Biochemist: The target is an Empedobacter protein with an ACT domain like that of the acetolactate synthase small subunit. The site spans a helix and neighboring strands and loops.

Target sequence: METIHLTVENQVGALERIITVFTRNRININHLEVVQQQNNLANVEITYHPTHLTKDKLVLQFYRIIEIKHINSNKL

Starting nanobody: QLQLVESGGGLVQAGGSMRLSCAASGTIINAIMGWHRQAPGKQRELVAKIYRADPVYDDSVKGRFTISRDNTKNTVYLQMNSLKVEDTAVYYCAALELRGGLKEYWGQGTQVTVSS

Predicted structure:
Amino acid sequence: METIHLTVENQVGALERIITVFTRNRININHLEVVQQQNNLANVEITYHPTHLTKDKLVLQFYRIIEIKHINSNKL
Amino acid sequence: QLQLVESGGGLVQAGGSMRLSCAASGTIINAIMGWHRQAPGKQRELVAKIYRADPVYDDSVKGRFTISRDNTKNTVYLQMNSLKVEDTAVYYCAALELRGGLKEYWGQGTQVTVSS
Repeated sequence: METIHLTVENQVGALERIITVFTRNRININHLEVVQQQNNLANVEITYHPTHLTKDKLVLQFYRIIEIKHINSNKL
Repeated sequence: QLQLVESGGGLVQAGGSMRLSCAASGTIINAIMGWHRQAPGKQRELVAKIYRADPVYDDSVKGRFTISRDNTKNTVYLQMNSLKVEDTAVYYCAALELRGGLKEYWGQGTQVTVSS
């Protein structure tokens, strides 16, 4: 299992665009959590089954989603 | 460990221009490099980011700010034109290293003050 953490501006369709990245790459999501924060932001946590697509390449597919304001490191 | 050092900040009149630099202690070729800012009493916000030659801007700075990088000097720049008082903030350089587990690095920041 791999986990990615995103800080996302809460706009209509933002979560759908994020989930579409997983669908487009045929990646099953095991857990999805969205926690609203102040200033129209949400923390999005996604746990998924890893594939041939490495986490760095997955992160690059988020790169142009303007609602994603931060991609948080899960490294120690 | 990657170290980031910002420079170029200071005082500038509204409508003026300023260029920020961020020197990295190692290669930045495999990193998403970015500039963030934090105004007093506000949360830190993304200003611009760049991966290789592909920049992305926050709407508040489009057309006024330009992010660029020089991989041979391991340096990232932010050219800021048509500055407004609301651009006043501490500007931070950030790196998201894509190899080695998405490790994130931050500089200590440089103050930009825009006076009317």

Structural biologist: All structures and binding outcomes here are computed rather than measured. Numbering is sequential along each chain, not by an antibody scheme. Each variant changes the best nanobody so far, called the parent.

Biochemist: In CDR2, Lys49 rests against target Tyr63 and shares backbone hydrogen bonds with it. What does Lys49→Ile do?

Structural biologist: It ranks far lower, with no reliable binding pose. Isoleucine's side chain cannot donate a hydrogen bond, which probably matters beside the target backbone.

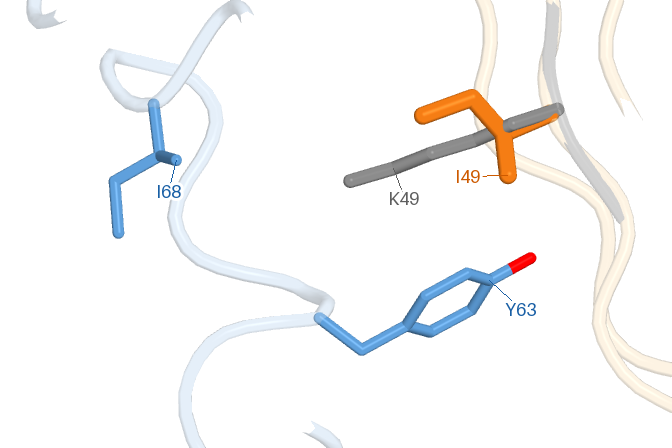
Lys49→Ile overlaid on the parent's pose near target Tyr63 and Ile68, with the old side chain gray, the new orange and target residues blue. Here and below, any dashes link polar atoms that lie close in one sampled model; the text goes by what most predictions agree on, which may be fewer bonds.

Biochemist: And Gly100→Tyr/Glu104→Asp in CDR3? Gly100 has no stable contact, while Glu104 touches and hydrogen-bonds to target His70.

Structural biologist: This ranks higher and becomes the parent. Asp104 hydrogen-bonds to target His70 and Ser73, including the latter's backbone. Binder Leu96 and Trp106 gain packing against target Ile71 and His70 respectively, though some backbone bonding to Tyr63 goes. The shorter acid may fit better, but Tyr100, despite lacking stable contacts, could contribute.

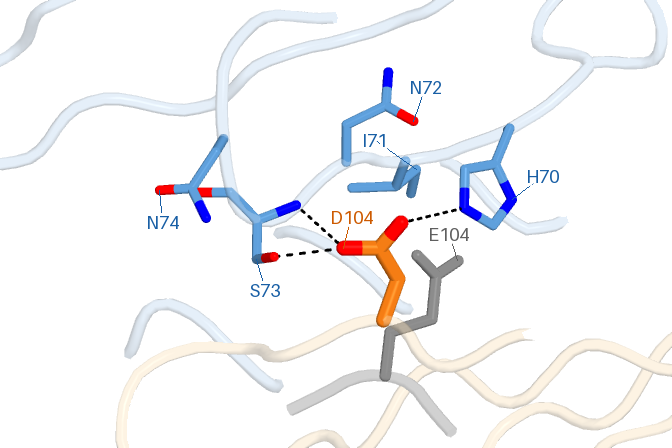
Glu104→Asp beside target His70, Asn72 and Ser73.

Biochemist: Val56 in CDR2 touches target Tyr63, and Leu102 in CDR3 meets Lys55 and Val59 on the target helix. What about Val56→Met/Leu102→Thr?

Structural biologist: Predicted binding is stronger, and both changes carry forward. Met56 reaches target Tyr63, Arg64 and Ile66, while Thr102 touches Lys55. Methionine's flexible reach may help, although neither change is isolated.

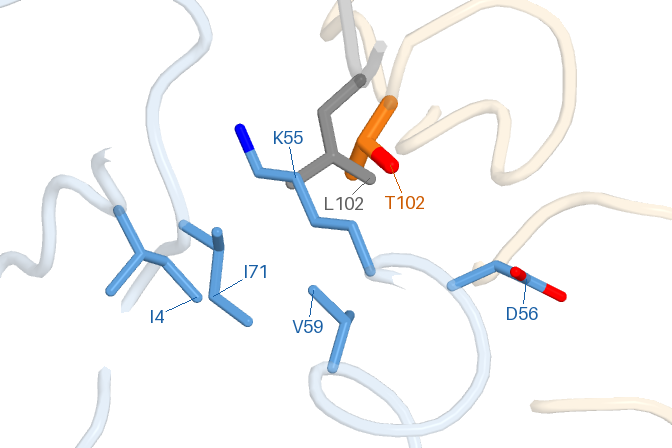
Leu102→Thr near target Lys55 and Val59.

Biochemist: What of Lys49→Arg/Asp58→Gly? Lys49 holds target Tyr63, and Asp58, also in CDR2, forms a salt bridge with target Lys69.

Structural biologist: The pair ranks far lower. Arg49 adds hydrogen bonds to the target backbone at Ile65 and Ile68, but the salt bridge disappears, as do some contacts with target Lys55, His70 and Ser73. Those losses may outweigh the gains.

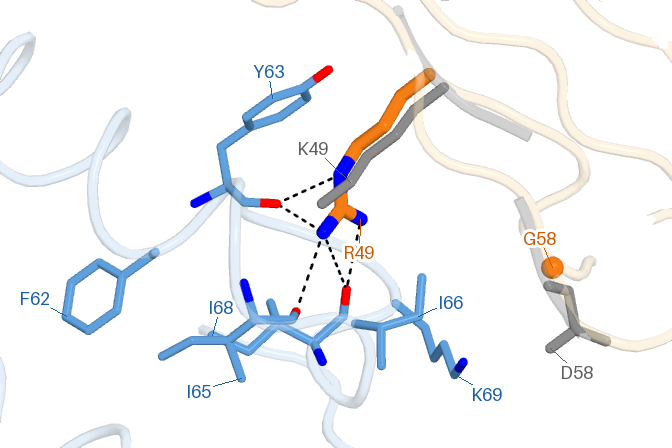
Lys49→Arg/Asp58→Gly with target Tyr63, Ile65, Ile68 and Lys69.

Biochemist: Lys49 and Met56 both touch target Tyr63. How does Lys49→Leu/Met56→Tyr fare?

Structural biologist: It is computed to be strongly unfavorable, and no dependable pose emerges. Losing the lysine's amine is again a plausible cause, though the bulky tyrosine could share the blame.

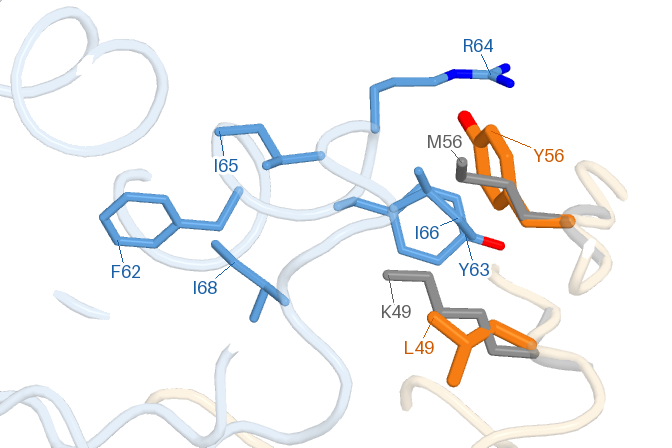
Lys49→Leu/Met56→Tyr overlaid on the parent's pose near target Tyr63, Arg64 and Ile66.

Biochemist: And Asp58→Asn/Lys103→Glu? Asp58 pairs with target Lys69, while Lys103 in CDR3 only grazes target Ser73.

Structural biologist: Predicted binding is much weaker, and the nanobody's placement is uncertain. Neutral asparagine cannot form the salt bridge, but the charge reversal at 103 might matter too.

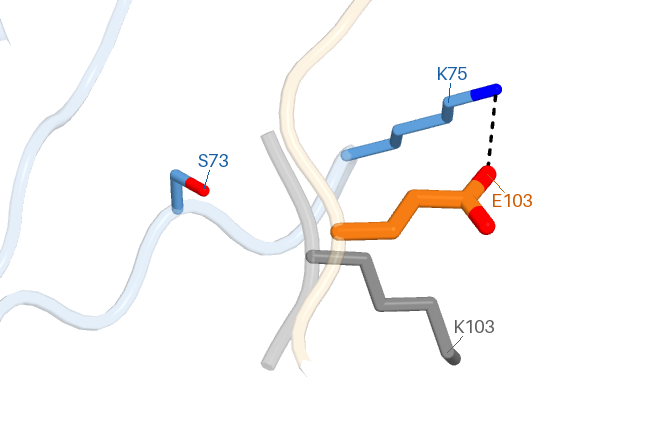
Lys103→Glu near target Ser73 and Lys75.

Biochemist: Met56 lies against target Tyr63, Arg64 and Ile66. What happens with Met56→Glu alone?

Structural biologist: It ranks far lower, without a convincing pose. Despite the nearby arginine, this patch probably prefers nonpolar packing to a partly buried carboxylate.

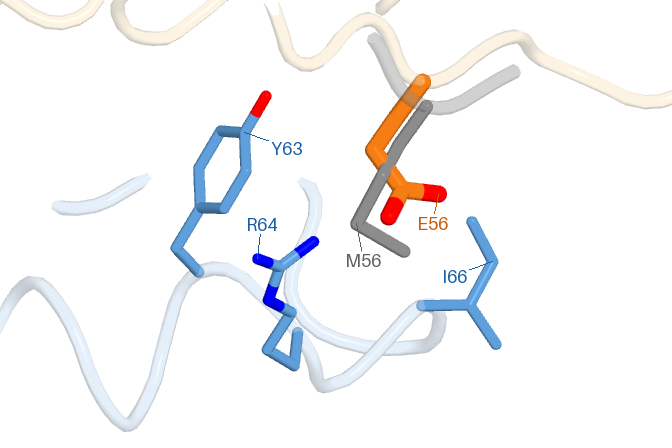
Met56→Glu beside target Tyr63, Arg64 and Ile66.

Biochemist: Then Met56→Arg/Tyr100→Gly, changing that same methionine and a tyrosine with no lasting contact?

Structural biologist: That ranks lower. Arg56 still touches target Tyr63 but brings positive charge close to target Arg64, which loses its salt bridge to binder Asp54. Repulsion is a likely cause, though Gly100, still without stable contacts, is not assessed separately.

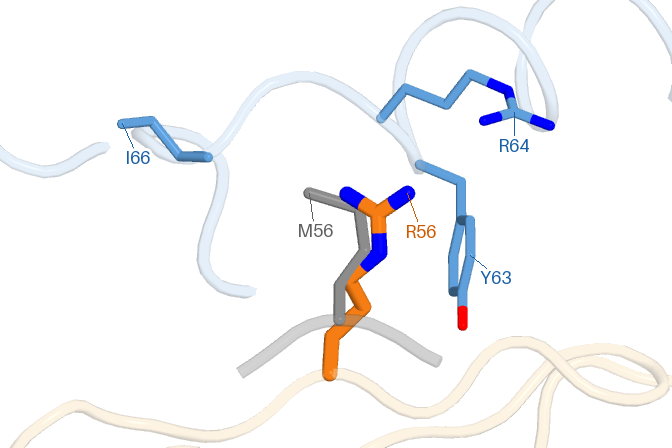
Met56→Arg beside target Tyr63, Arg64 and Ile66.

Biochemist: Besides that bridge, Asp54 in CDR2 has packing and a backbone hydrogen bond with target Tyr63, which Met56 also touches. What about Asp54→Gly/Met56→Ile?

Structural biologist: Predicted binding is much weaker, with no trustworthy pose. Glycine removes the charge, and branched isoleucine may not match methionine's reach.

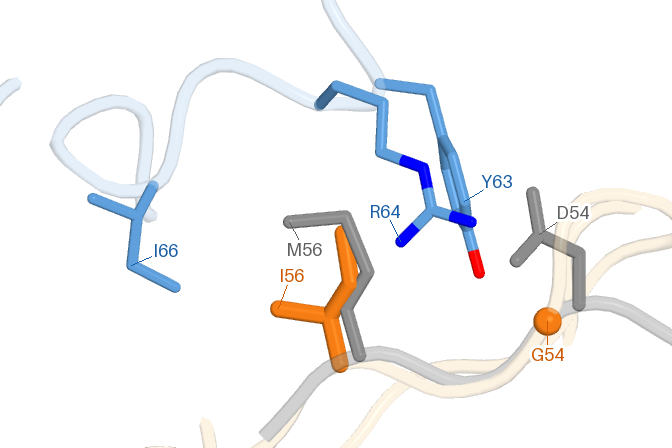
Asp54→Gly/Met56→Ile with target Tyr63, Arg64 and Ile66.

Biochemist: And Asp54→Gly/Asp104→Glu? Asp54 engages target Tyr63 and Arg64, and Asp104 engages target His70, Asn72 and Ser73.

Structural biologist: This variant ranks far lower and cannot be placed reliably. Glu104 permits a pose in the starting design, so suspicion falls more on Gly54, though both may cost something.

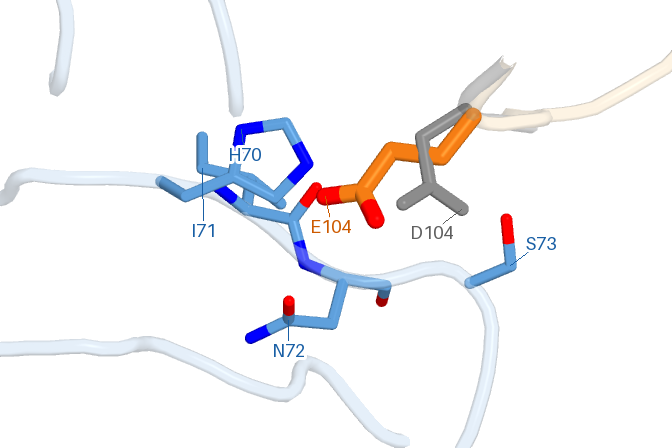
Asp104→Glu overlaid on the parent's pose near target His70, Asn72 and Ser73.

Biochemist: Lys103 brushes target Ser73, and Asp104 hydrogen-bonds to it. What does Lys103→Tyr/Asp104→Arg do?

Structural biologist: It is computed to be strongly unfavorable. Tyr103 only skims target Asn74. Arg104 bonds to target His70 and the Ile71 backbone but not Ser73, and binder His36, Gln43 and Leu96 lose packing contacts. Arginine may be too long here.

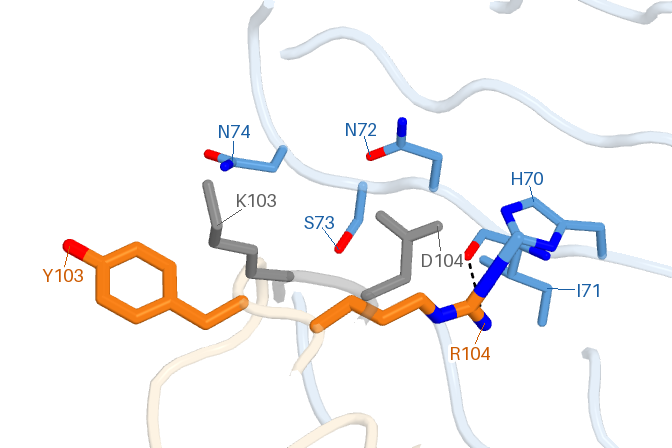
Lys103→Tyr/Asp104→Arg along target His70 through Asn74.

Biochemist: How about Ile50→Val/Asp54→Ser in CDR2? Ile50 hardly meets target Tyr63, whereas Asp54 holds both it and Arg64.

Structural biologist: Predicted binding is weaker. Val50 stays peripheral, and Ser54 keeps the backbone hydrogen bond but loses the packing and salt bridge, which likely explains the drop.

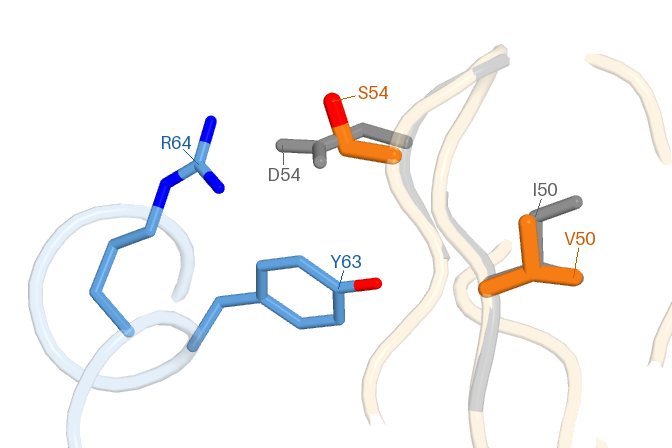
Ile50→Val/Asp54→Ser near target Tyr63 and Arg64.

Biochemist: Leu96 in CDR3 sits against target Ile71. What of Leu96→Val?

Structural biologist: It ranks higher and becomes the parent. Valine touches the same residue, so the contacts do not explain the gain. A smaller nonpolar side chain may simply fit more easily.

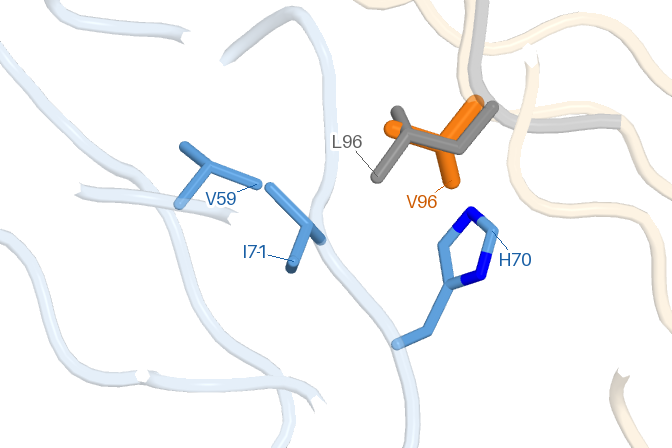
Leu96→Val near target Val59, His70 and Ile71.

Biochemist: In this parent, Ile50 grazes target Tyr63, and Thr102 touches target Lys55 and Val59. And Ile50→Ala/Thr102→Tyr?

Structural biologist: The pair ranks far lower. Ala50 remains marginal, while Tyr102 adds packing with target Ile71, Asn72 and Ser73 and a hydrogen bond to the Asn72 backbone. These contacts leave the decline unexplained; perhaps alanine supports the nanobody's fold less well.

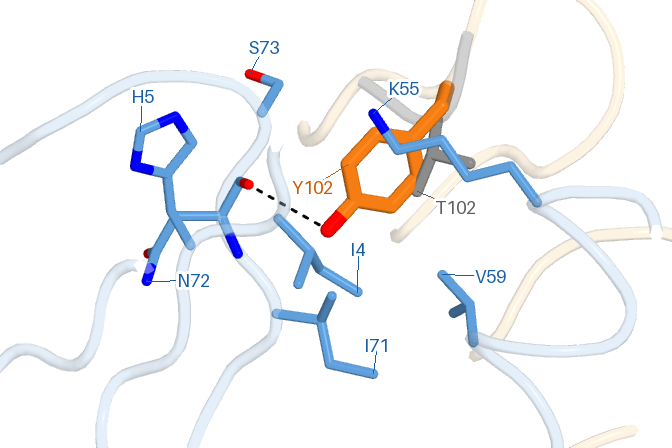
Thr102→Tyr among target Lys55, Val59, Ile71, Asn72 and Ser73.

Biochemist: What about Pro55→Ile/Met56→Tyr? Pro55 in CDR2 skims target Tyr63, and Met56 now touches Tyr63 and Arg64.

Structural biologist: Predicted binding is much weaker, with no settled pose. Proline may hold the loop in shape, or tyrosine may crowd the patch.

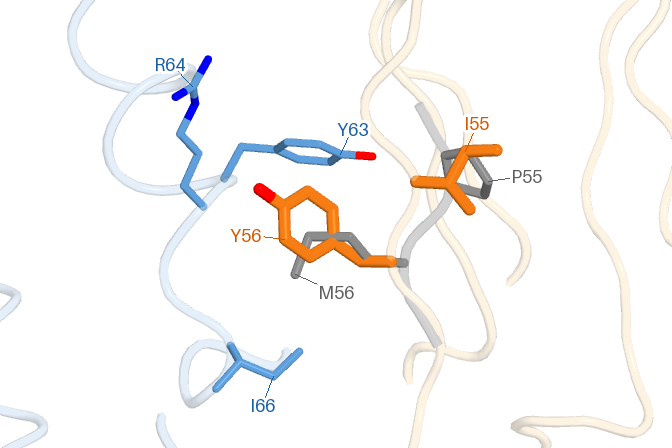
Pro55→Ile/Met56→Tyr beside target Tyr63, Arg64 and Ile66.

Biochemist: Ile32 in CDR1 lies against target Tyr63, as does Lys49. How does Ile32→Leu/Lys49→Tyr do?

Structural biologist: It ranks far lower and yields no reliable pose. That fits a preference for lysine at 49, although Leu32 could also disturb the packing.

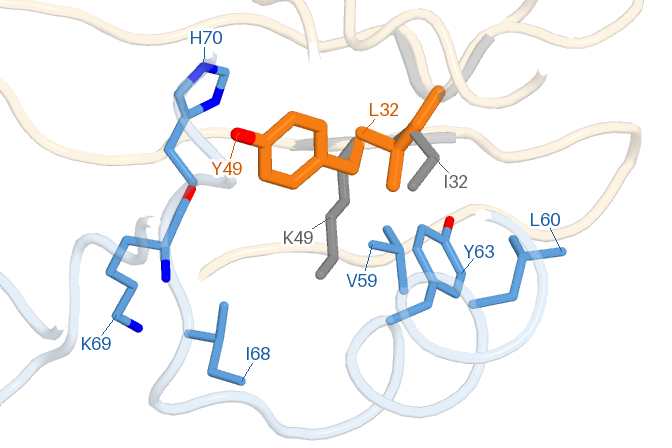
Ile32→Leu/Lys49→Tyr overlaid on the parent's pose near target Val59, Tyr63 and Ile68.

Biochemist: And Ile50→Val alone, at that glancing contact with target Tyr63?

Structural biologist: The ranking is essentially unchanged, so the parent stays. Val50 still grazes Tyr63, though binder Lys49 loses a backbone hydrogen bond to it. This suggests Ser54 is the costly half of the earlier pair.

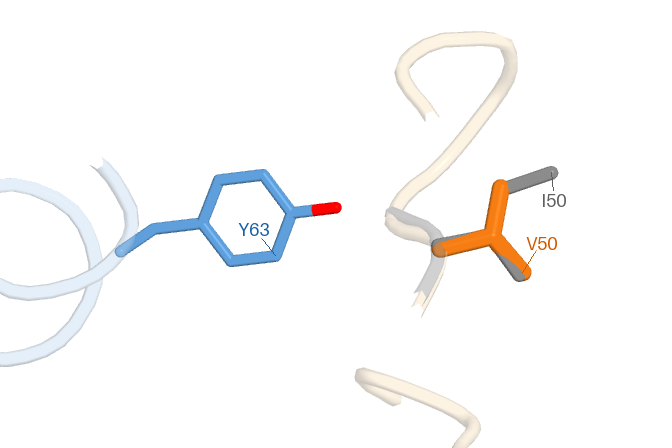
Ile50→Val beside target Tyr63.

Biochemist: What about Tyr57→Asn/Leu98→Ile? Tyr57 in CDR2 brushes target Ile66, and Leu98 in CDR3 covers target Val59 and Leu60.

Structural biologist: It is computed to be strongly unfavorable. Asn57 remains peripheral and Ile98 adds target Asp56, but binder Thr102 loses target Val59, and binder Asp104 loses a backbone bond to Ser73. Altered branching may shift CDR3, or losing the ring may unsettle CDR2.

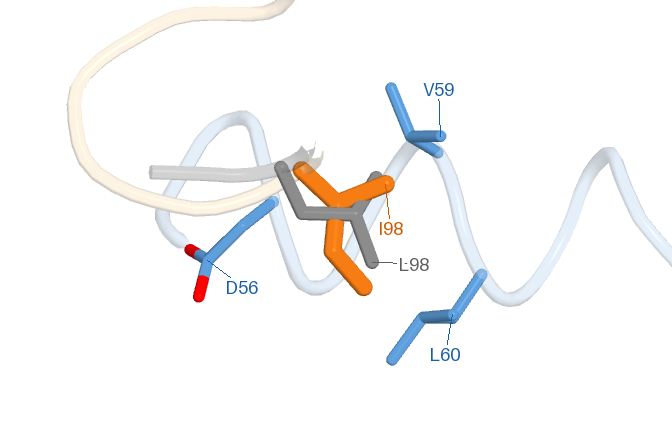
Leu98→Ile near target Asp56, Val59 and Leu60.

Biochemist: Which design is best overall?

Structural biologist: The one carrying Val56→Met/Leu96→Val/Gly100→Tyr/Leu102→Thr/Glu104→Asp. It ranks far higher than the start, with a confidently predicted interface.

Final sequence: QLQLVESGGGLVQAGGSMRLSCAASGTIINAIMGWHRQAPGKQRELVAKIYRADPMYDDSVKGRFTISRDNTKNTVYLQMNSLKVEDTAVYYCAAVELRYGTKDYWGQGTQVTVSS

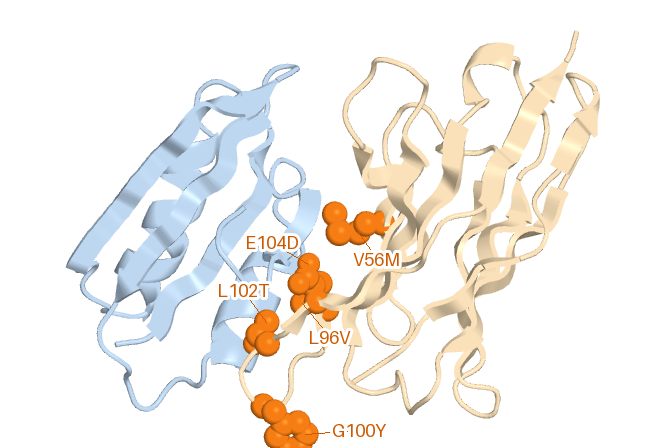
The final complex, with the target pale blue, the binder pale orange and side chains differing from the start as orange spheres.

Biochemist: So what does this target want from a binder?

Structural biologist: The predictions favor surrounding target Tyr63 with binder Ile32, Lys49, Tyr51, Asp54 and Met56. That means lysine at 49 to bond to the target backbone, an acid at 54 for target Arg64, and a flexible nonpolar chain at 56.

In CDR3, they favor a short acid at 104 for target His70 and Ser73, compact Val96 against target Ile71, and Leu98 and Thr102 along the helix. Framework His36 and Trp106 add packing against target His70.

They disfavor replacing Lys49 or Asp54, and putting charge or an aromatic ring at 56, though much of that evidence comes from paired changes. Keeping Asp58 also looks prudent, even though its salt bridge is not among the final contacts. Bulk added for extra contacts is no sure gain, since the variants with Arg49 or Tyr102 reach more of the target at those positions yet rank far lower.